# A nanobody against the loops of MmcQ

A tryptophan marked this site on our target, the MmcQ protein. It sat in a loop at the end of a stretch rich in positive charge, offering a binder an aromatic surface beside a very polar one.

Here was the target: MDLKNRLIAFAQTFNDVQIDHPFAKFPEYQVLRHRKSGKWFGLLMTVEKQKLGLEGTEMIGILDVKAAPEMVSIINQSRGYLPAYHMNKNHWLTALLDGSVSEKQLQSLLRDSYERTR

And here was the starting nanobody: QLQLVESGGGLVQPGGSLRLSCEASGSISSIDLTAWYRQAPGKQRELVAWIASSGSTYYADSVKGRFTISRDNAKNTVYLQMNSLRPEDTAIYYCAANLKFEDPDNKHWGKGTPVTVSS

Folding the sequences together gives this model.
Amino acid sequence: MDLKNRLIAFAQTFNDVQIDHPFAKFPEYQVLRHRKSGKWFGLLMTVEKQKLGLEGTEMIGILDVKAAPEMVSIINQSRGYLPAYHMNKNHWLTALLDGSVSEKQLQSLLRDSYERTR
Amino acid sequence: QLQLVESGGGLVQPGGSLRLSCEASGSISSIDLTAWYRQAPGKQRELVAWIASSGSTYYADSVKGRFTISRDNAKNTVYLQMNSLRPEDTAIYYCAANLKFEDPDNKHWGKGTPVTVSS
């Protein structure tokens, strides 16, 4: 099971989680939402590196999560992180799924996003 | 820019049925969820059901098995089929929408359609 699917399985251990695919043109993009409220807390995408401002044309997995604005401003210059792709850049961040951010850290980001969107 | 117009409310006897309609116009391609809420006099507004652009649905426990939410994409309309109606279903029913990529607390609301279930 690859990292993306392990992260989805981890998020499914939280209460009241729905996985959804709201992007017809990108059926592989997955949204993690609270089932009752419908609020998004995670977005998993596969994106060409060039569209992220990275060198190369290969596809890379990314995770968008909501985070405290002060955390976003500090962390998004750290290795493995970018300003949020698509989502509000003041409240969301993008983490690369290329091994530069540990799985444990990615899980921590998911749980924090889940709790702050509850 | 997004506009939601509800219709289909009215007076119905207990055990009866109604179908509510929510027609969307404007920025309809941006919709993530369309939801029905209801508010009885003196009570807080409560979620009844939602349908996502993907087709995923949610129902409050109080209406499961009696209400069905559905969407007709050709008409840009979301329906709430309400069967086996009870007096406690009496409320103003509101259509609301959340947009993709936006804070879901910034909902777009219709004006509401009243439903009365009474002998």

All the structures and binding effects I describe came from a model that predicts structure, and none was measured at the bench. Residues are numbered sequentially along each chain, without an antibody numbering scheme. Each design made one swap in the template, meaning the best design up to that point, and was compared with it.

## CDR2 and CDR3 at the target's loops

The first design changed the binder's Ser54 to Tyr, in CDR2, and came out far behind in the prediction. The serine had formed a hydrogen bond with the target's Asp20, whereas the tyrosine variant could not be placed reliably. Tyrosine also has a hydroxyl, but its ring probably held that group too far out.

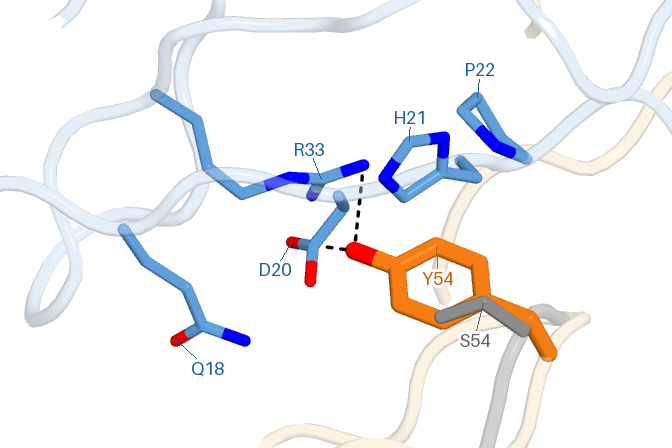
Ser54 to Tyr, with the old side chain gray, the new one orange, and the target's Gln18, Asp20, His21, Pro22 and Arg33 blue. Here and below, any dashes link polar atoms that lie close in one sampled model; some don't hold up in repeat predictions, and the text doesn't count them.

In CDR3, swapping Phe101 to Pro was predicted to be severely damaging. The phenyl ring had rested against the target's Phe23, Trp40, His86 and Met87, and with proline no trustworthy complex emerged. Proline likely covered little of that largely nonpolar patch, and may also have bent the loop.

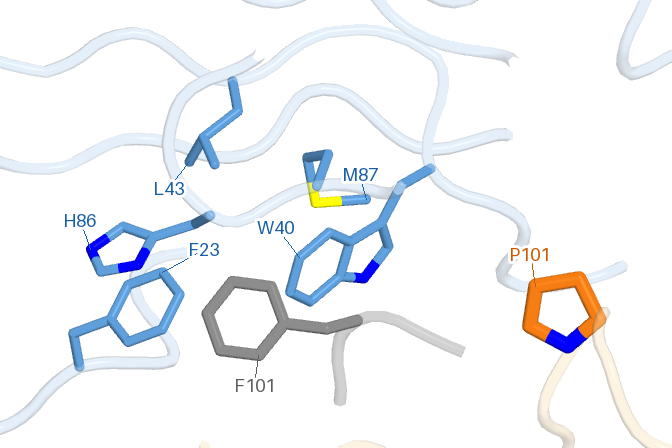
Phe101 to Pro, overlaid on the earlier pose, with the target's Phe23, Trp40, Leu43, His86 and Met87.

Back in CDR2, Ser56 to Asn was superior by the score. Asparagine kept the serine's hydrogen bond to the target's Asp20, and elsewhere the binder's Lys100 gained contact with the target's Pro22. The longer side chain may have let the nanobody settle a little differently. This design became the template.

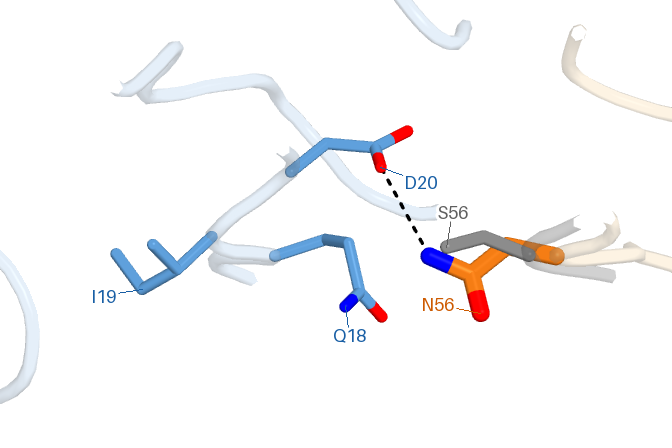
Ser56 to Asn beside the target's Gln18, Ile19 and Asp20.

The next design took Asn98 to Trp, in CDR3, and was computed to be strongly unfavorable. The asparagine had no consistent contact with the target, and the variant's placement was uncertain. Lost contacts did not explain this, though so large a ring might have disturbed the binder's own loop.

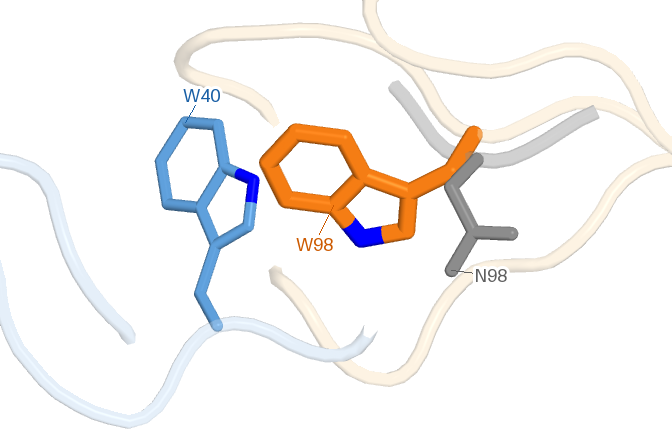
Asn98 to Trp, superimposed on the earlier pose, near the target's Trp40.

With Ser54 to Leu, in CDR2, the design was far inferior by the score. The hydroxyl that bonded to the target's Asp20 was gone, and no dependable binding arrangement appeared. Taken with tyrosine, this suggested that the position needed something small and polar.

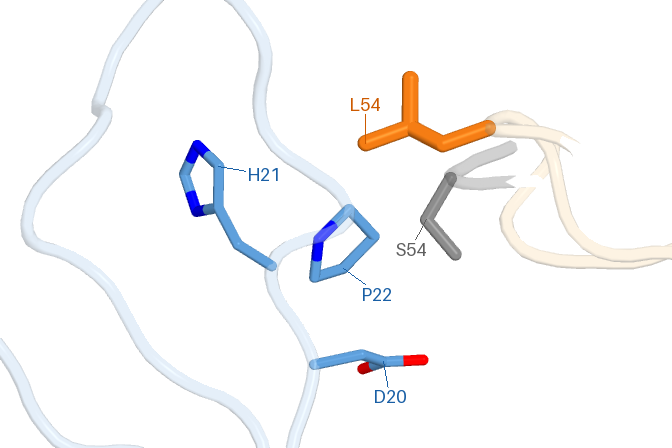
Ser54 to Leu with the target's Asp20, His21 and Pro22.

## Around the aromatic patch

Changing the binder's Phe101 to Ile was expected to reduce affinity. In this template the ring lay against the target's Phe23, Trp40, Leu43, His86 and Met87, but isoleucine only grazed His86. The binder's Lys100 also lost its packing against the target's Pro22. Being hydrophobic was apparently not enough, since neither isoleucine nor proline had the reach and flat face of phenylalanine.

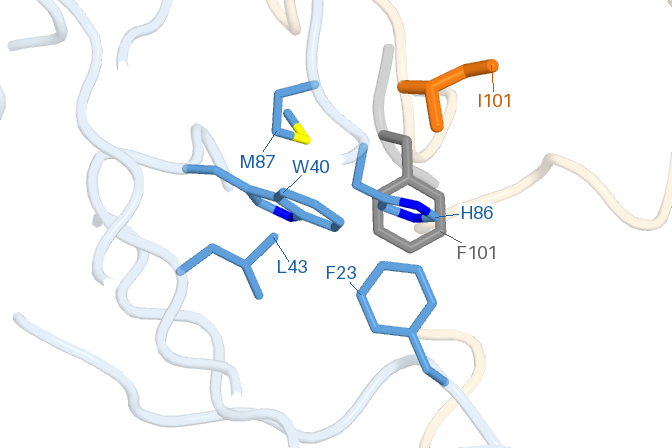
Phe101 to Ile among the target's Phe23, Trp40, Leu43, His86 and Met87.

Next door in CDR3, Lys100 to Tyr came out behind in the prediction. Lysine had hydrogen-bonded to the backbone of the target's Pro22 and leaned on Pro22 and Phe23. Tyrosine kept all of that and reached the target's Trp40 as well. The contacts therefore left the result unexplained, a reminder that touching more of the target need not improve a design.

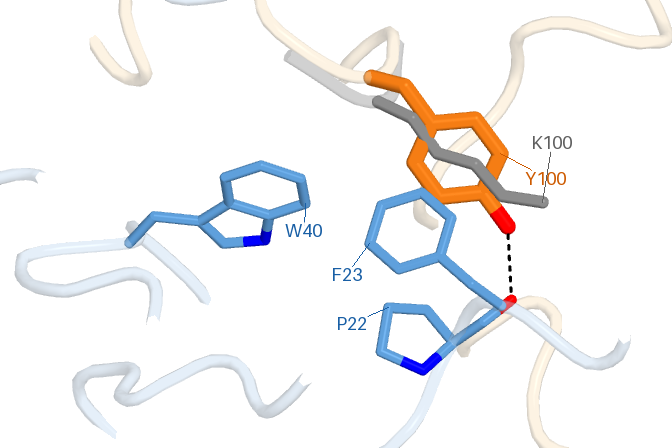
Lys100 to Tyr with the target's Pro22, Phe23 and Trp40.

## Along the basic loop and nearby CDR3

Swapping Tyr58 to Asn, in CDR2, was predicted to be advantageous. Tyrosine had lain against the target's Arg35 and Lys36, while asparagine touched only Arg35. A compact polar group may have suited this charged loop better, although the contacts alone did not show why. Asn58 joined Asn56 in the template.

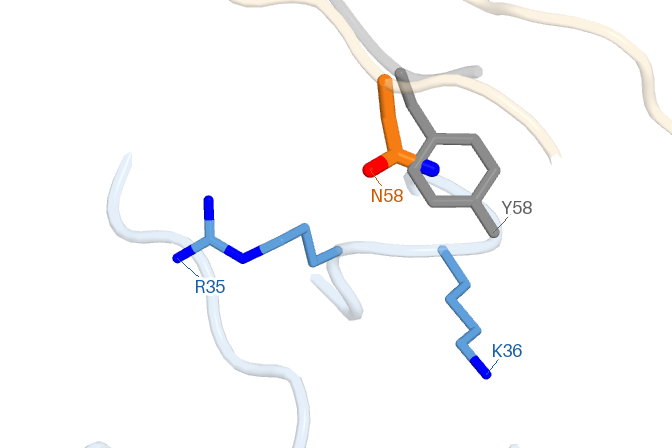
Tyr58 to Asn beside the target's Arg35 and Lys36.

On that new template, the CDR3 swap Asn98 to Trp was tried again and came out far behind in the prediction. As before, asparagine had no lasting partner on the target, and the tryptophan variant could not be positioned with confidence. The repeat strengthened the inference that CDR3 had trouble accommodating the ring.

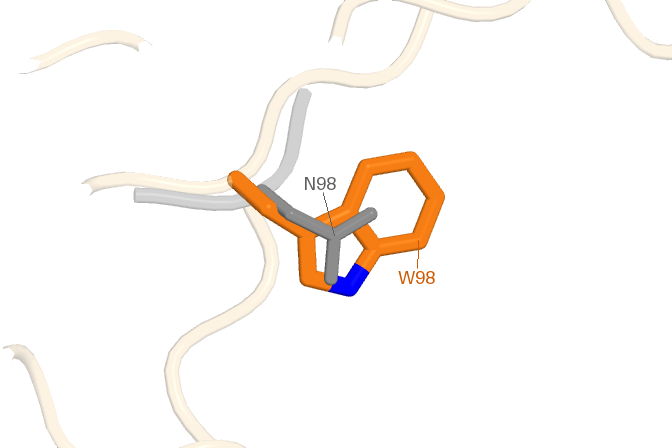
Asn98 to Trp, overlaid on the earlier pose, with no target residue near enough to draw.

Another design changed Trp50 to Leu, in CDR2, and was expected to reduce affinity sharply. Tryptophan had spread across the target's Arg33, Arg35 and Gly38, with hydrogen bonding to the backbone of Arg35 and Lys36. The leucine variant yielded no reliable complex, plausibly because leucine offers neither a broad ring nor a side-chain hydrogen bond donor.

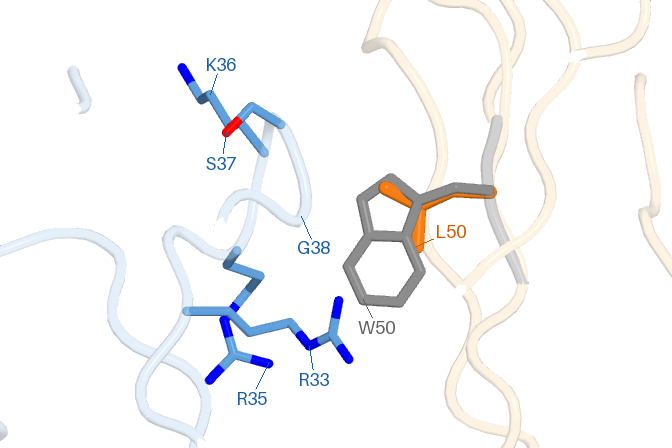
Trp50 to Leu, superimposed on the earlier pose, with the target's Arg33, Arg35, Lys36, Ser37 and Gly38.

In CDR3, Asp105 to Glu was predicted to be tolerated, ranking about level with the template. Aspartate had formed salt bridges with the target's Lys39 and Lys66, and glutamate kept only the link to Lys39. An acid within reach of a lysine seemed to suffice. The template retained Asp105.

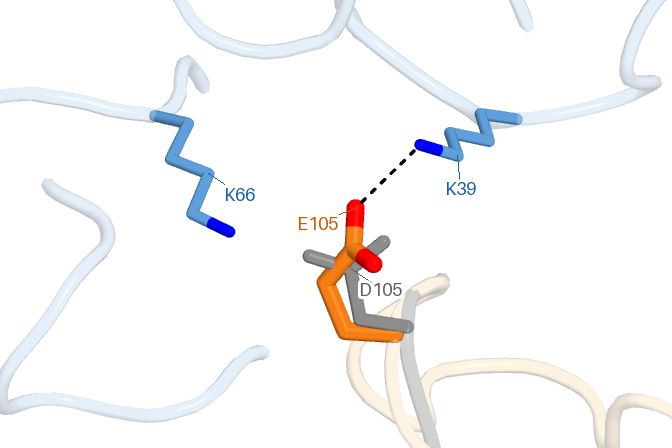
Asp105 to Glu with the target's Lys39 and Lys66.

The neighboring swap, Pro104 to Met, was computed to be roughly neutral. Proline had nestled against the target's Lys39 and Trp92, whereas methionine met Gly38 and Lys39. One patch of contact may simply have compensated for another, and proline stayed.

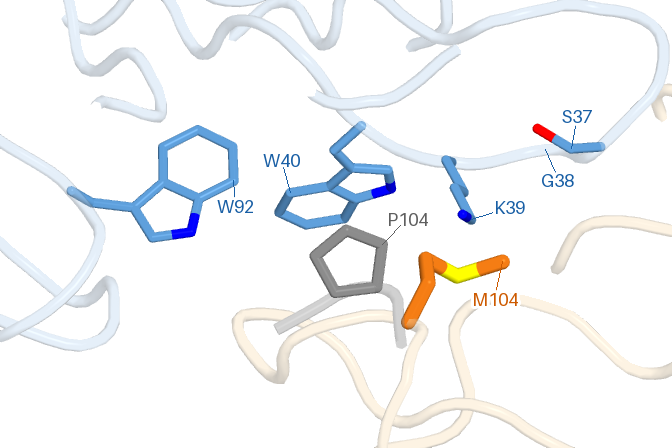
Pro104 to Met near the target's Ser37, Gly38, Lys39, Trp40 and Trp92.

## The polar edge at CDR2

Taking the binder's Asn56 to Asp gave a design that was inferior by the score. Asparagine had hydrogen-bonded to the target's Asp20. Aspartate bonded to the target's Gln18 instead and put a negative charge close to Asp20, as the binder's Asp32 now did too. The binder's Trp50 and Phe101 also lost contact with the target's Arg33 and Trp40, respectively.

Serine and asparagine can both donate a hydrogen bond to a carboxylate, while a charged aspartate cannot. I would infer that repulsion took the place of that bond and shifted the interface.

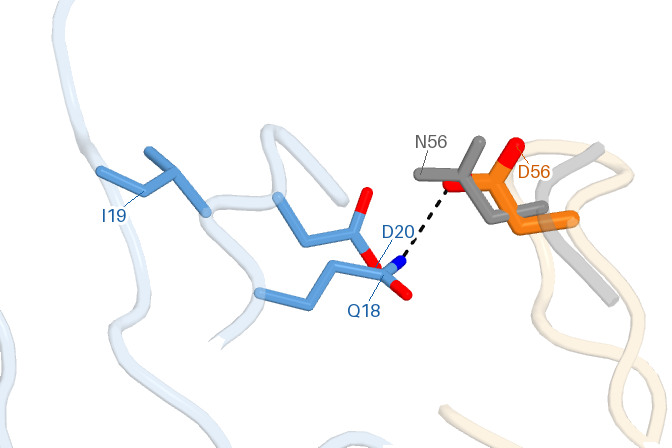
Asn56 to Asp beside the target's Gln18, Ile19 and Asp20.

## CDR3 and the target's lysines

In CDR3, Asp103 to Tyr was computed to be highly unfavorable. Aspartate had made a salt bridge with the target's Lys66 and a hydrogen bond to its Trp92, but tyrosine merely brushed the target's Asn88. The binder's Pro104 also came away from the target's Lys39 and Trp92, and the binder's Asp105 lost its bridge to Lys39. Asp103 thus appeared to hold this whole segment in position.

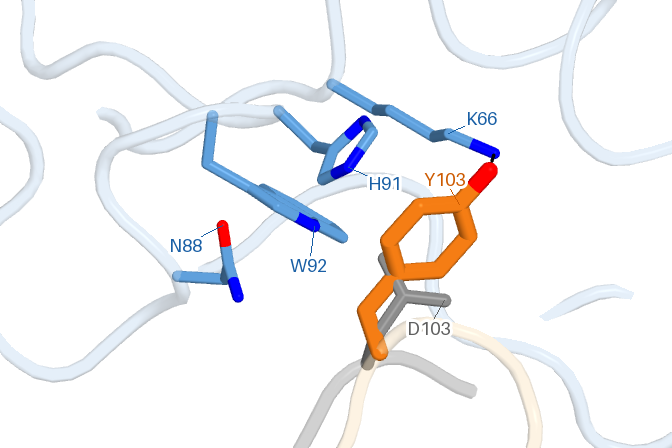
Asp103 to Tyr with the target's Lys66, Asn88, His91 and Trp92.

One position earlier, Glu102 to Tyr was far inferior by the score. Glutamate had made only glancing contact with the target's Met87, yet the variant had no credible binding geometry. So faint a contact could hardly explain the drop, and the loop's charge or shape may have mattered instead.

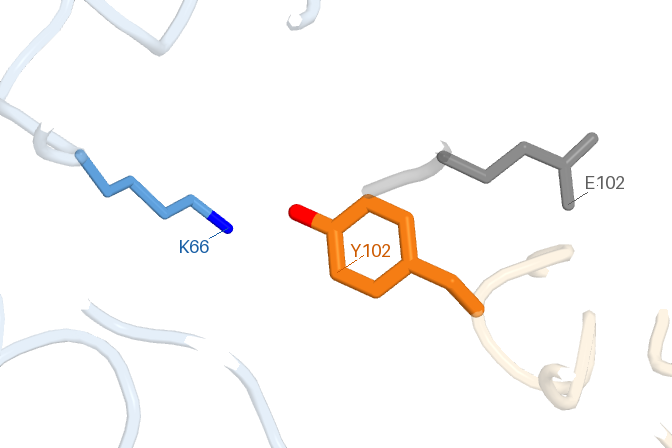
Glu102 to Tyr, overlaid on the earlier pose, near the target's Lys66.

Farther along CDR3, Lys107 to Asp came out ahead in the prediction. Lysine had found no regular partner, whereas aspartate formed a salt bridge with the target's Lys39, which the binder's Asp105 gave up. Elsewhere, the binder's Leu33 and Trp50 gained contact with the target's Lys39 and Ser37, respectively, and the binder's Asn58 bonded to the backbone of the target's Arg35.

Reversing the charge likely made CDR3 a better match for this positive surface. Asp107 was carried into the template.

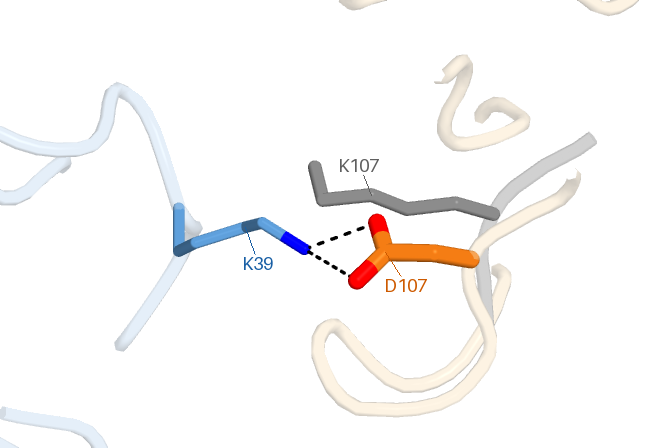
Lys107 to Asp beside the target's Lys39.

In the same loop, Asp105 to Ile was predicted to be very damaging. Aspartate had been paired with the target's Lys66, while isoleucine made no persistent contact. The binder's Leu33 also lost the target's Lys39, and the binder's Leu47 and Trp50 lost the target's Ser37. Since glutamate had been tolerated here, albeit in an earlier template, negative charge was probably the important feature.

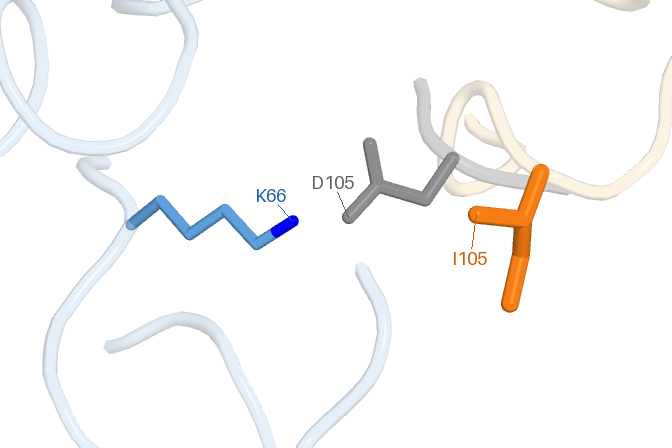
Asp105 to Ile with the target's Lys66.

## The interface as a whole

The best design overall combined Ser56 to Asn, Tyr58 to Asn and Lys107 to Asp. It came out far ahead of the start, with a confidently predicted interface.

Its sequence was: QLQLVESGGGLVQPGGSLRLSCEASGSISSIDLTAWYRQAPGKQRELVAWIASSGNTNYADSVKGRFTISRDNAKNTVYLQMNSLRPEDTAIYYCAANLKFEDPDNDHWGKGTPVTVSS

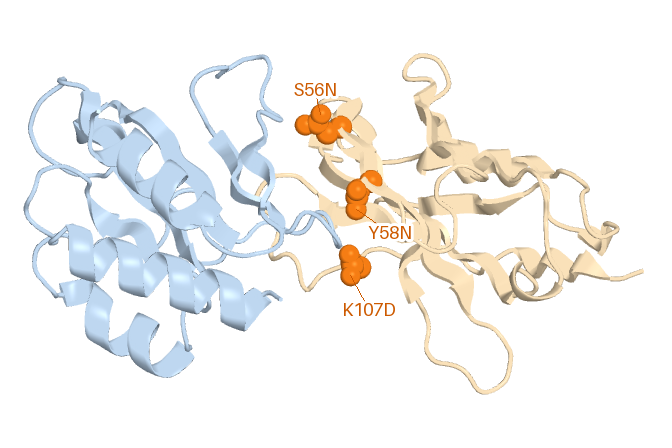
The final complex, with the target pale blue, the binder pale orange, and side chains that differ from the start as orange spheres.

So what did this target want? The predictions favored aromatic anchors on the binder: Trp50 along the basic loop, where it could both pack and hydrogen-bond, and Phe101 on the patch around the target's Phe23 and Trp40. The binder's Asp32 also engaged the target's Arg33 and Trp40, though no swap tested it.

Opposite the target's Asp20, they favored small, neutral hydrogen bond donors, Ser54 and Asn56, with the compact Asn58 beside the target's Arg35. In CDR3 they favored acids, with Asp103 and Asp105 facing the target's Lys66 and Asp107 facing its Lys39. Binder position 104 accepted either proline or methionine.

The predictions argued against shrinking the aromatic anchors, putting bulk at binder position 54, placing an acid at 56, or removing the acids at 103 and 105. They also disfavored the aromatic rings tried at 98, 100 and 102, even where the original residue scarcely met the target.